Designing an antibody Fv against UPF0251 protein MA_4245

The target was UPF0251 protein MA_4245 from Methanosarcina acetivorans: MKKCRGRPKCPRRVEQTPDITYFKPRGVPLSDLEVVSLTVEELEALRLVDIEGLRQEDAASRVGISRRAFWEDLKSARMKVAIALSKGKAIEIKGGNYIRAESSDINEDADT

The starting Fv had a heavy chain (HC) and a light chain (LC), each numbered sequentially: VH: EVQLVESGGGLVQPGGSLRLSCAASGFTFDDPVMNWVRQAPGKGLEWVGQIRGKSSSYTTHYAESVKGRFTISRDDSKNSLYLQMNSLKTEDTAVYYCARHGSVFSPTDYWGQGTTVTVSS VL: DIVMTQTPLSLSVTPGQPASISCKSSQSLLYKGVDDDLNWVLQKPGQSPQRLIYEASDRDSGVPDRFSGSGSGTDFTLKISRVEAEDVGVYYCMQLIPPKTFGQGTKLEIK

The predicted pose of the binder on its target:
């Protein structure tokens, strides 16, 4: 993959994709809920920084994008989760511009 | 306490029009899905339609039996739900309930006491 | 429209005995693969309807634990383990995928 620039958004390398793609409040049927769409790379940004504790620069390198682009993904992800929780909405994980990569391939690159 | 109070029912001739109102109190009327449900004399419940909240751009859905004749609207500043009924038929004779389906911060369903619409010559 | 079919349409039960009501839908109610968009609603004599069960099996707040819902997809059941006099009324299943539809209702009486 060549280094990405400008528009459209560059593909993000992600190590994990979820098998379960909906999170919803109990007590309200999904058909009555508003749905916040969280992209696969936005979920990955949360995982790398807020779960794994990587610095944003290191996470951006691991994802294969600029630090600025990664910060925008992370900011968007955090805002979407906060909206869903505070406003009582469901979250659907779908879409985005990403390339699925095996952890071993990414980990070998990251260690170097 | 939560209350939903319907009004505007009455006697109307076939082909006429009527506008029902539902006044809400005791909860935040900001974003819940609001519904109209009717019950013809001696019959079961029939869903008429719904309107979603502001964050869903007030999207509406209707039962096929009323589509094109009935229009649901809401005024969040007045905590009110409306049903505009046009081209009324005798089959539209029923008690009309407004209902709020539960939401995350107010999970209980609430139903009004109903208002009666009679369509007769 | 999704057609909801209830059986029986009428039920006469001795107090303390169980009751069971079946509801079948013409299409799966497993909305987007997540939850069954099926409620059970009771209309007591002279009252407005009230929800008992949501998402096929979850009791509403304040609903006695003698009420239970089960099923998935197209086949759903409401059970009352021990019928009490206050349970008299008409029970409806309701699917919530727009356009929303009700079953015909099951009238429960005490004999």
């Amino acid at each position: 993959m060549k280094k990405c620039r400008g528009r459209p958004k560059c593909p993000r390398r992600v190590e994990q994709t979820p098998d379960i793609t909906y999170f919803k409040p109990r007590g309200v049927p999904l058909s009555d809920l508003e749905v916040v769409s969280l992209t696969v790379e936005e979920l990955e940004a949360l995982r790398l920084v807020d779960i794994e504790g990587l610095r944003q620069e290191d996470a951006a390198s691991r994802v294969g994008i600029s630090r600025r682009a990664f910060w925008e993904d992370l900011k968007s992800a955090r805002m979407k989760v906060a909206i869903a929780l505070s406003k009582g909405k469901a979250i659907e994980i779908k879409g985005g511009n990403y390339i699925r990569a095996e952890s071993s391939d990414i980990n070998e690159d990251a260690d170097t | 306490e939560v209350q939903l109070v319907e009004s505007g029912g009455g006697l109307v001739q076939p082909g006429g029009s009527l506008r029902l109102s539902c006044a809400a109190s005791g909860f935040t009327f900001d974003d819940p899905v609001m519904n109209w449900v009717r019950q013809a004399p001696g019959k079961g419940l029939e869903w008429v339609g719904q309107i979603r909240g502001k964050s869903s751009s007030y999207t509406t859905h209707y039962a096929e039996s009323v589509k094109g004749r009935f229009t649901i609207s809401r005024d969040d500043s007045k905590n009110s739900l409306y049903l505009q009924m046009n081209s009324l038929k005798t089959e539209d004779t029923a008690v009309y309930y407004c209902a709020r389906h539960g939401s995350v911060f107010s999970p209980t369903d609430y139903w009004g006491q109903g208002t009666t619409v009679t369509v007769s010559s | 429209d999704i057609v909801m079919t209830q059986t029986p349409l009428s039920l006469s039960v001795t107090p303390g005995q169980p009751a069971s009501i079946s509801c079948k839908s013409s299409q799966s109610l497993l909305y987007k693969g997540v939850d069954d968009d099926l409620n059970w609603v009771l209309q007591k004599p002279g009252q407005s309807p009230q929800r008992l069960i949501y998402e096929a099996s979850d009791r509403d707040s304040g609903v006695p634990d003698r009420f239970s819902g089960s099923g998935s997809g197209t086949d759903f059941t409401l059970k009352i383990s021990r019928v009490e006099a206050e349970d008299v009324g008409v029970y409806y299943c309701m699917q919530l995928i727009p356009p929303k539809t009700f079953g015909q209702g099951t009238k429960l009486e005490i004999k």

Every structure and binding outcome here was predicted by a computational model, and none was measured in an experiment.

The first step was HC S55T in CDR-H2, where the serine hydrogen-bonded to target E34. What this did to predicted binding was leave it about as it was, so the starting design remained the parent, the design on which the next change was built. Threonine made the same bond, presumably because it also carries a hydroxyl.

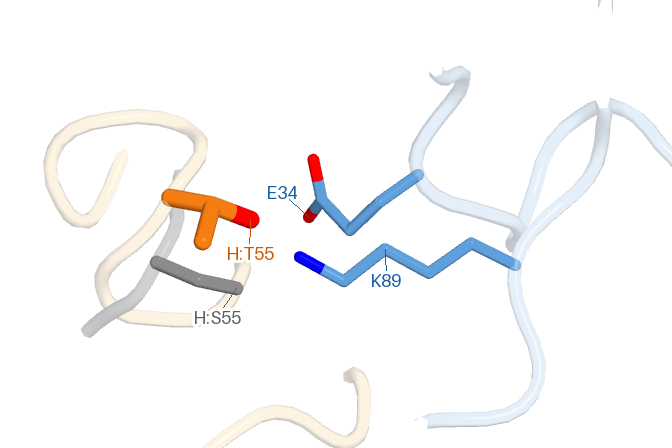
HC S55T with target E34 and K89, showing the old side chain in gray, the new one in orange and the target residues in blue. Throughout, dashed lines are the polar contacts of just the one model drawn; a bond that most other predictions lack is treated as absent in the text.

The second step paired HC R52A with HC S103Y. The arginine lay against target D32 and hydrogen-bonded to the backbone of target S31, D32 and L33, while the serine only grazed target V28. As a result of the pair, predicted affinity fell, and the parent stayed. The complex could not be modelled with confidence, so lost backbone bonds and crowding by tyrosine were only possible explanations.

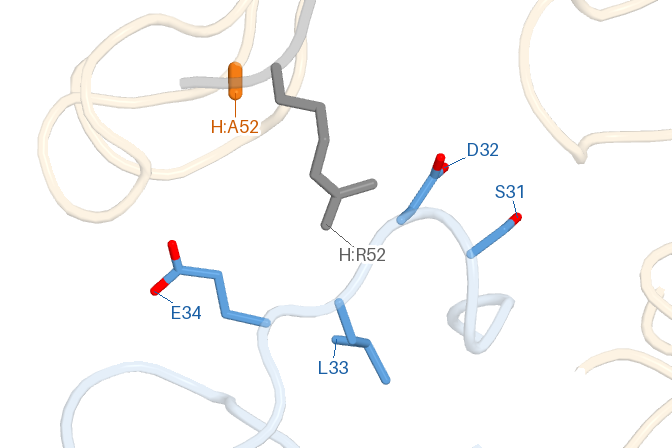
HC R52A with target S31, D32, L33 and E34.

The third step combined HC R52N, at that same arginine, with LC K32I, D58I and L96T. LC K32 rested on target L30, LC D58 formed a salt bridge with target R26, and LC L96 covered target P29 while its backbone bonded to target S31. Once these were introduced, the Fv became a weaker binder in the prediction, and they were dropped. No reliable structure emerged to show which change was responsible.

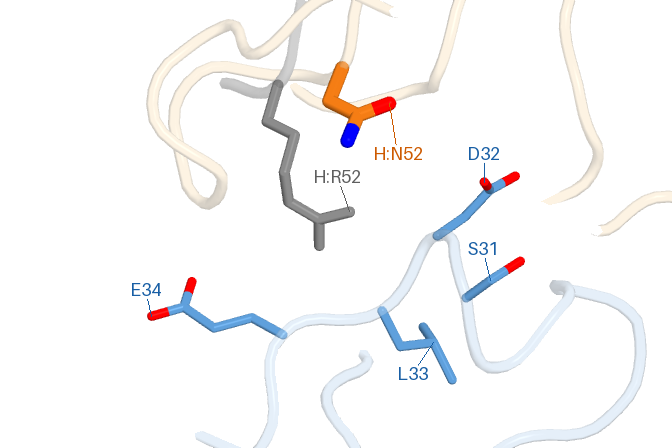
HC R52N with target S31, D32, L33 and E34.

Next came LC Y31F and D37L in CDR-L1. The tyrosine lay against target L30 and S31, and the aspartate touched target P29 and hydrogen-bonded to target S31. The variant was predicted to bind about equally and was not kept. Phenylalanine preserved the ring's contacts, while leucine traded the hydrogen bond for packing on target S31, suggesting that neither polar group was essential.

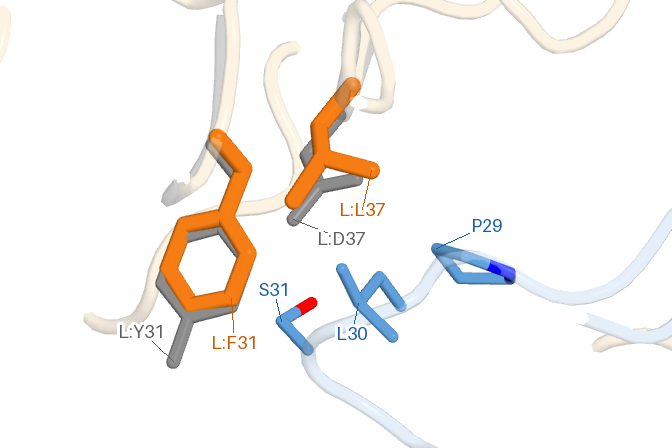
LC D37L and Y31F with target P29, L30 and S31.

The fifth step, LC E55D, shortened a CDR-L2 acid that formed a salt bridge with target K24. What the change did to modelled binding was leave it much the same, and the parent stood. Aspartate still reached the lysine, so charge seemed to matter more here than length.

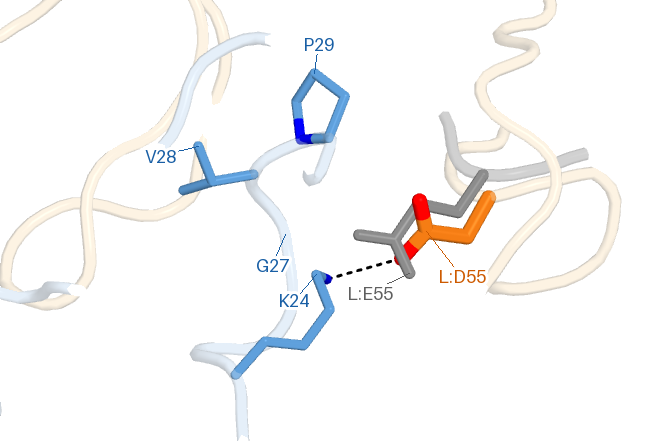
LC E55D with target K24, G27, V28 and P29.

The sixth step joined HC V104P with LC D35E. The valine, in CDR-H3, sat against target P25 and G88. The aspartate, in CDR-L1, paired with target K24 and hydrogen-bonded to the backbone of target L30. As a result of these changes, predicted affinity was gained, and this design became the parent. Both new residues kept the old contacts, glutamate added packing on target L30, and LC R51 gained a bond to the backbone of target G27. Proline may have stiffened its loop, or the longer acid may have fitted better, but neither was tried alone.

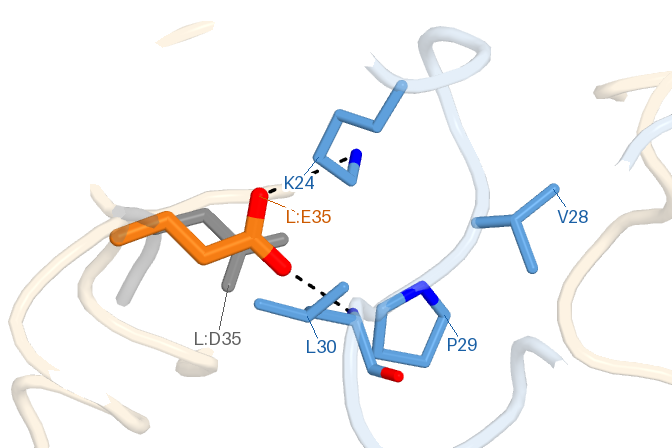
LC D35E with target K24, V28, P29 and L30.

The seventh step made HC R52N and H101Q with LC D37Q and Y54H. HC R52 held the backbone of target S31 and D32, HC H101 brushed target P29 and D32, LC D37 met target P29 and S31, and the framework residue LC Y54 lay on target G27. Once all four were in, the computed binding was neither tighter nor weaker, and the parent stayed. Asparagine hardly reached target D32, but HC Q101 and Q50 now hydrogen-bonded to it. LC Q37 bonded to the backbone of target L30 and S31, and LC H54 stayed on target G27. The new bonds may have made up for the missing arginine.

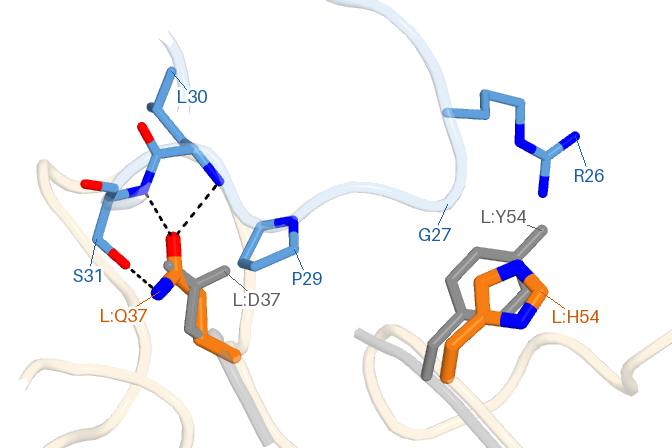
LC D37Q and Y54H with target R26, G27, P29, L30 and S31.

Then came HC S55K and H101L with LC V34E and L96V. In the parent, HC S55 skimmed target E34, and HC H101 skimmed target P29 and D32. LC V34 leaned on target Y22 and L30, and LC L96 engaged target P29 and S31. This variant bound about equally in the model and was set aside. LC E34 hydrogen-bonded to target T21 and Y22, LC V96 kept the leucine's contacts, and HC L101 made little contact. HC K55, however, sat near target K87 and K89, where repulsion may have offset any gain.

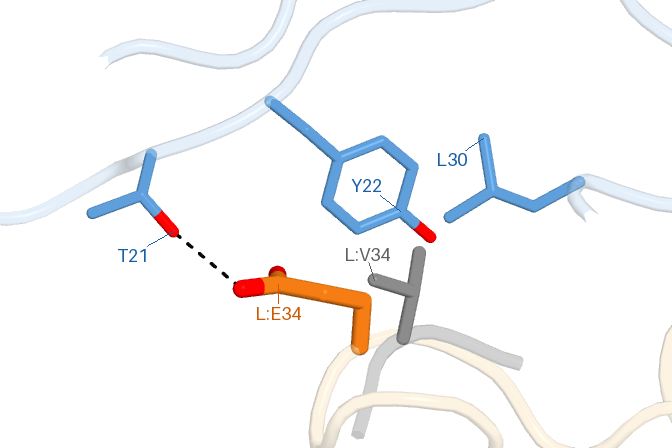
LC V34E with target T21, Y22 and L30.

The ninth step was HC S56P, replacing a CDR-H2 serine that hydrogen-bonded to target E34. What proline did to predicted binding was leave it essentially unchanged, so the serine stayed. The ring rested against target E34 instead, suggesting that this hydrogen bond was replaceable.

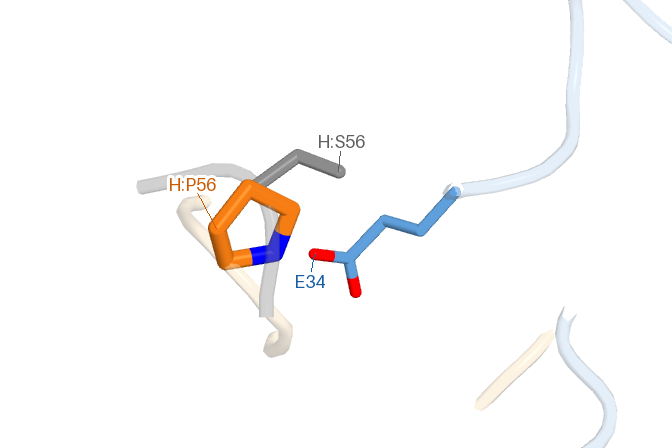
HC S56P with target E34.

The tenth step combined HC H101M and F105L with LC Y31W and E55K. The histidine lightly touched target P29 and D32, the phenylalanine lay across target S86, K87 and G88, the tyrosine covered target L30 and S31, and the glutamate paired with target K24. As a result, a great deal of predicted affinity was lost, and the parent was retained. The model could not settle on a placement for the Fv. A lysine facing target K24 was a plausible cause, as were the altered aromatic residues, but their effects could not be separated.

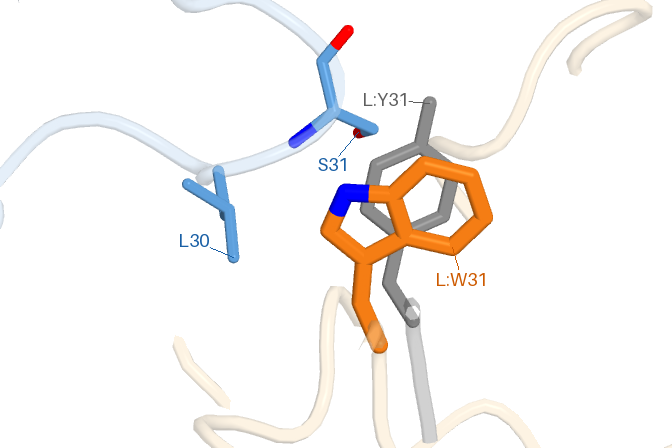
LC Y31W with target L30 and S31.

The eleventh step was HC H101F alone, at that CDR-H3 histidine beside target P29 and D32. Once it was introduced, the Fv became a slightly tighter binder in the prediction and took over as the parent. Phenylalanine made no consistent contact with the target, although HC P104 now touched target L33. Any benefit was probably indirect, perhaps through the shape of the loop.

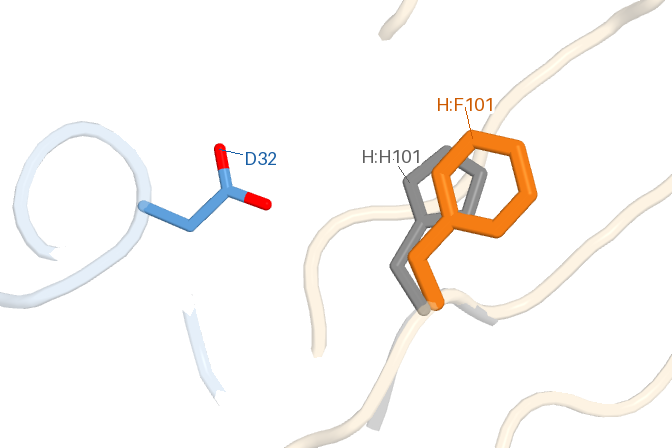
HC H101F with target D32.

The twelfth step made HC F105Q with LC Y31L and K100N. The phenylalanine covered target S86 through G88, the tyrosine lay on target L30 and S31, and the CDR-L3 lysine formed a salt bridge with target D32. The variant was predicted to bind far worse and was discarded. Its bound arrangement was too uncertain to interpret, but giving up two rings and a charge pair probably removed too much of the interface.

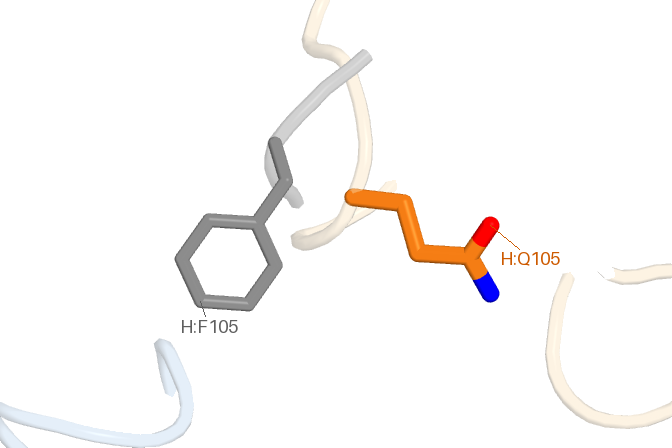
HC F105Q, with the parent superimposed on the variant's modelled position.

The thirteenth step brought together HC R52F, HC G53I and LC D58E. The arginine still lay on target D32 and bonded to the backbone of target S31 and D32, while the other two had no lasting target contact in this parent. What the trio did to predicted binding was strengthen it, and all three were carried forward. HC F52 packed against target D32, HC I53 just reached target E34, and LC E58 still made no regular contact. HC P107 also gained contact with target R26. A broad ring may have replaced the arginine's packing better than the earlier alanine or asparagine, though no change here was isolated.

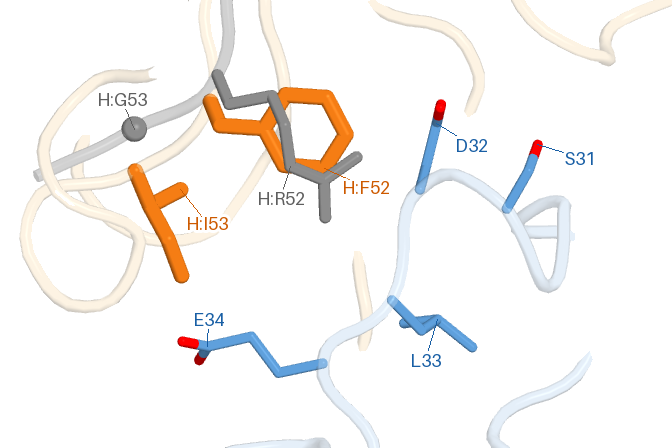
HC R52F and G53I with target S31, D32, L33 and E34.

The fourteenth step was HC P107E and T108F with LC D36E and D37S. The proline rested on target R26 and G27, LC D37 rested on target P29, and the other two made no stable target contact. As a result of these changes, a little predicted affinity was gained, and they were kept. HC E107 lay against target R26, and LC S37 only brushed target P29, which LC E35 now touched. HC F108 and LC E36 remained without steady contacts. An acid near the target's arginine may have helped, although no salt bridge appeared and the contacts did not clearly explain the gain.

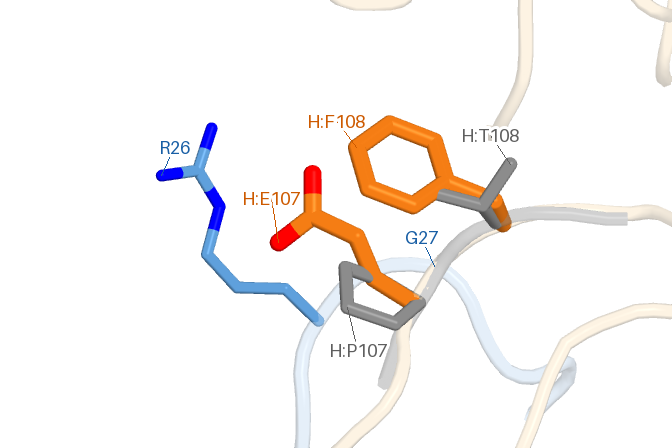
HC P107E and T108F with target R26 and G27.

That design was the best overall. It carried HC R52F, G53I, H101F, V104P, P107E and T108F with LC D35E, D36E, D37S and D58E. It was predicted to bind far better than the start, with moderate confidence in its interface, and its sequence was: VH: EVQLVESGGGLVQPGGSLRLSCAASGFTFDDPVMNWVRQAPGKGLEWVGQIFIKSSSYTTHYAESVKGRFTISRDDSKNSLYLQMNSLKTEDTAVYYCARFGSPFSEFDYWGQGTTVTVSS VL: DIVMTQTPLSLSVTPGQPASISCKSSQSLLYKGVEESLNWVLQKPGQSPQRLIYEASERDSGVPDRFSGSGSGTDFTLKISRVEAEDVGVYYCMQLIPPKTFGQGTKLEIK

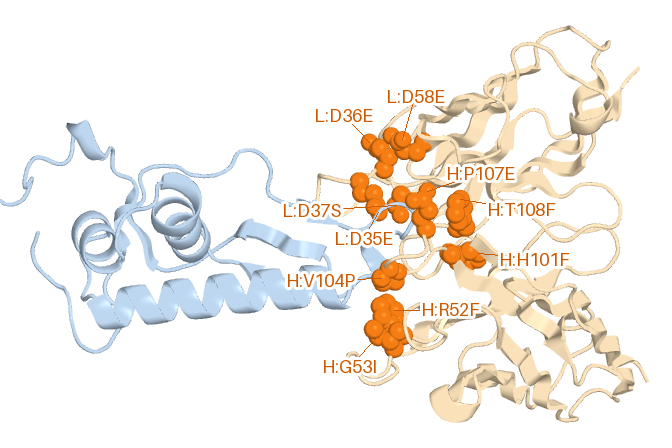
The whole final complex, with the target in pale blue, the binder in pale orange and the side chains that differ from the start as orange spheres.

What, then, did this target want from a binder? The predictions favored an Fv that followed the target's stretch from Y22 to E34 and also covered its S86 to G88 patch. They favored matched charges, with acids at LC 35 and 55 facing target K24 and a lysine at LC 100 facing target D32. Either acid served at LC 55. Packing came from rings, with tyrosine or phenylalanine at LC 31 on target L30 and S31, HC F52 on target D32, and HC P104 and F105 around target G88. Leucine or valine at LC 96 covered target P29, and serines at HC 55 and 56 bonded to target E34, although those serines, like LC 37, tolerated replacement.

The predictions disfavored small residues at HC 52 unless new bonds formed nearby. They most strongly disfavored the two combinations that replaced HC F105 and LC Y31 while also reversing or removing a paired charge. Because those changes came in groups, the cautious reading was to preserve both rings and the salt bridges to target K24 and D32, and to vary the loop positions around them.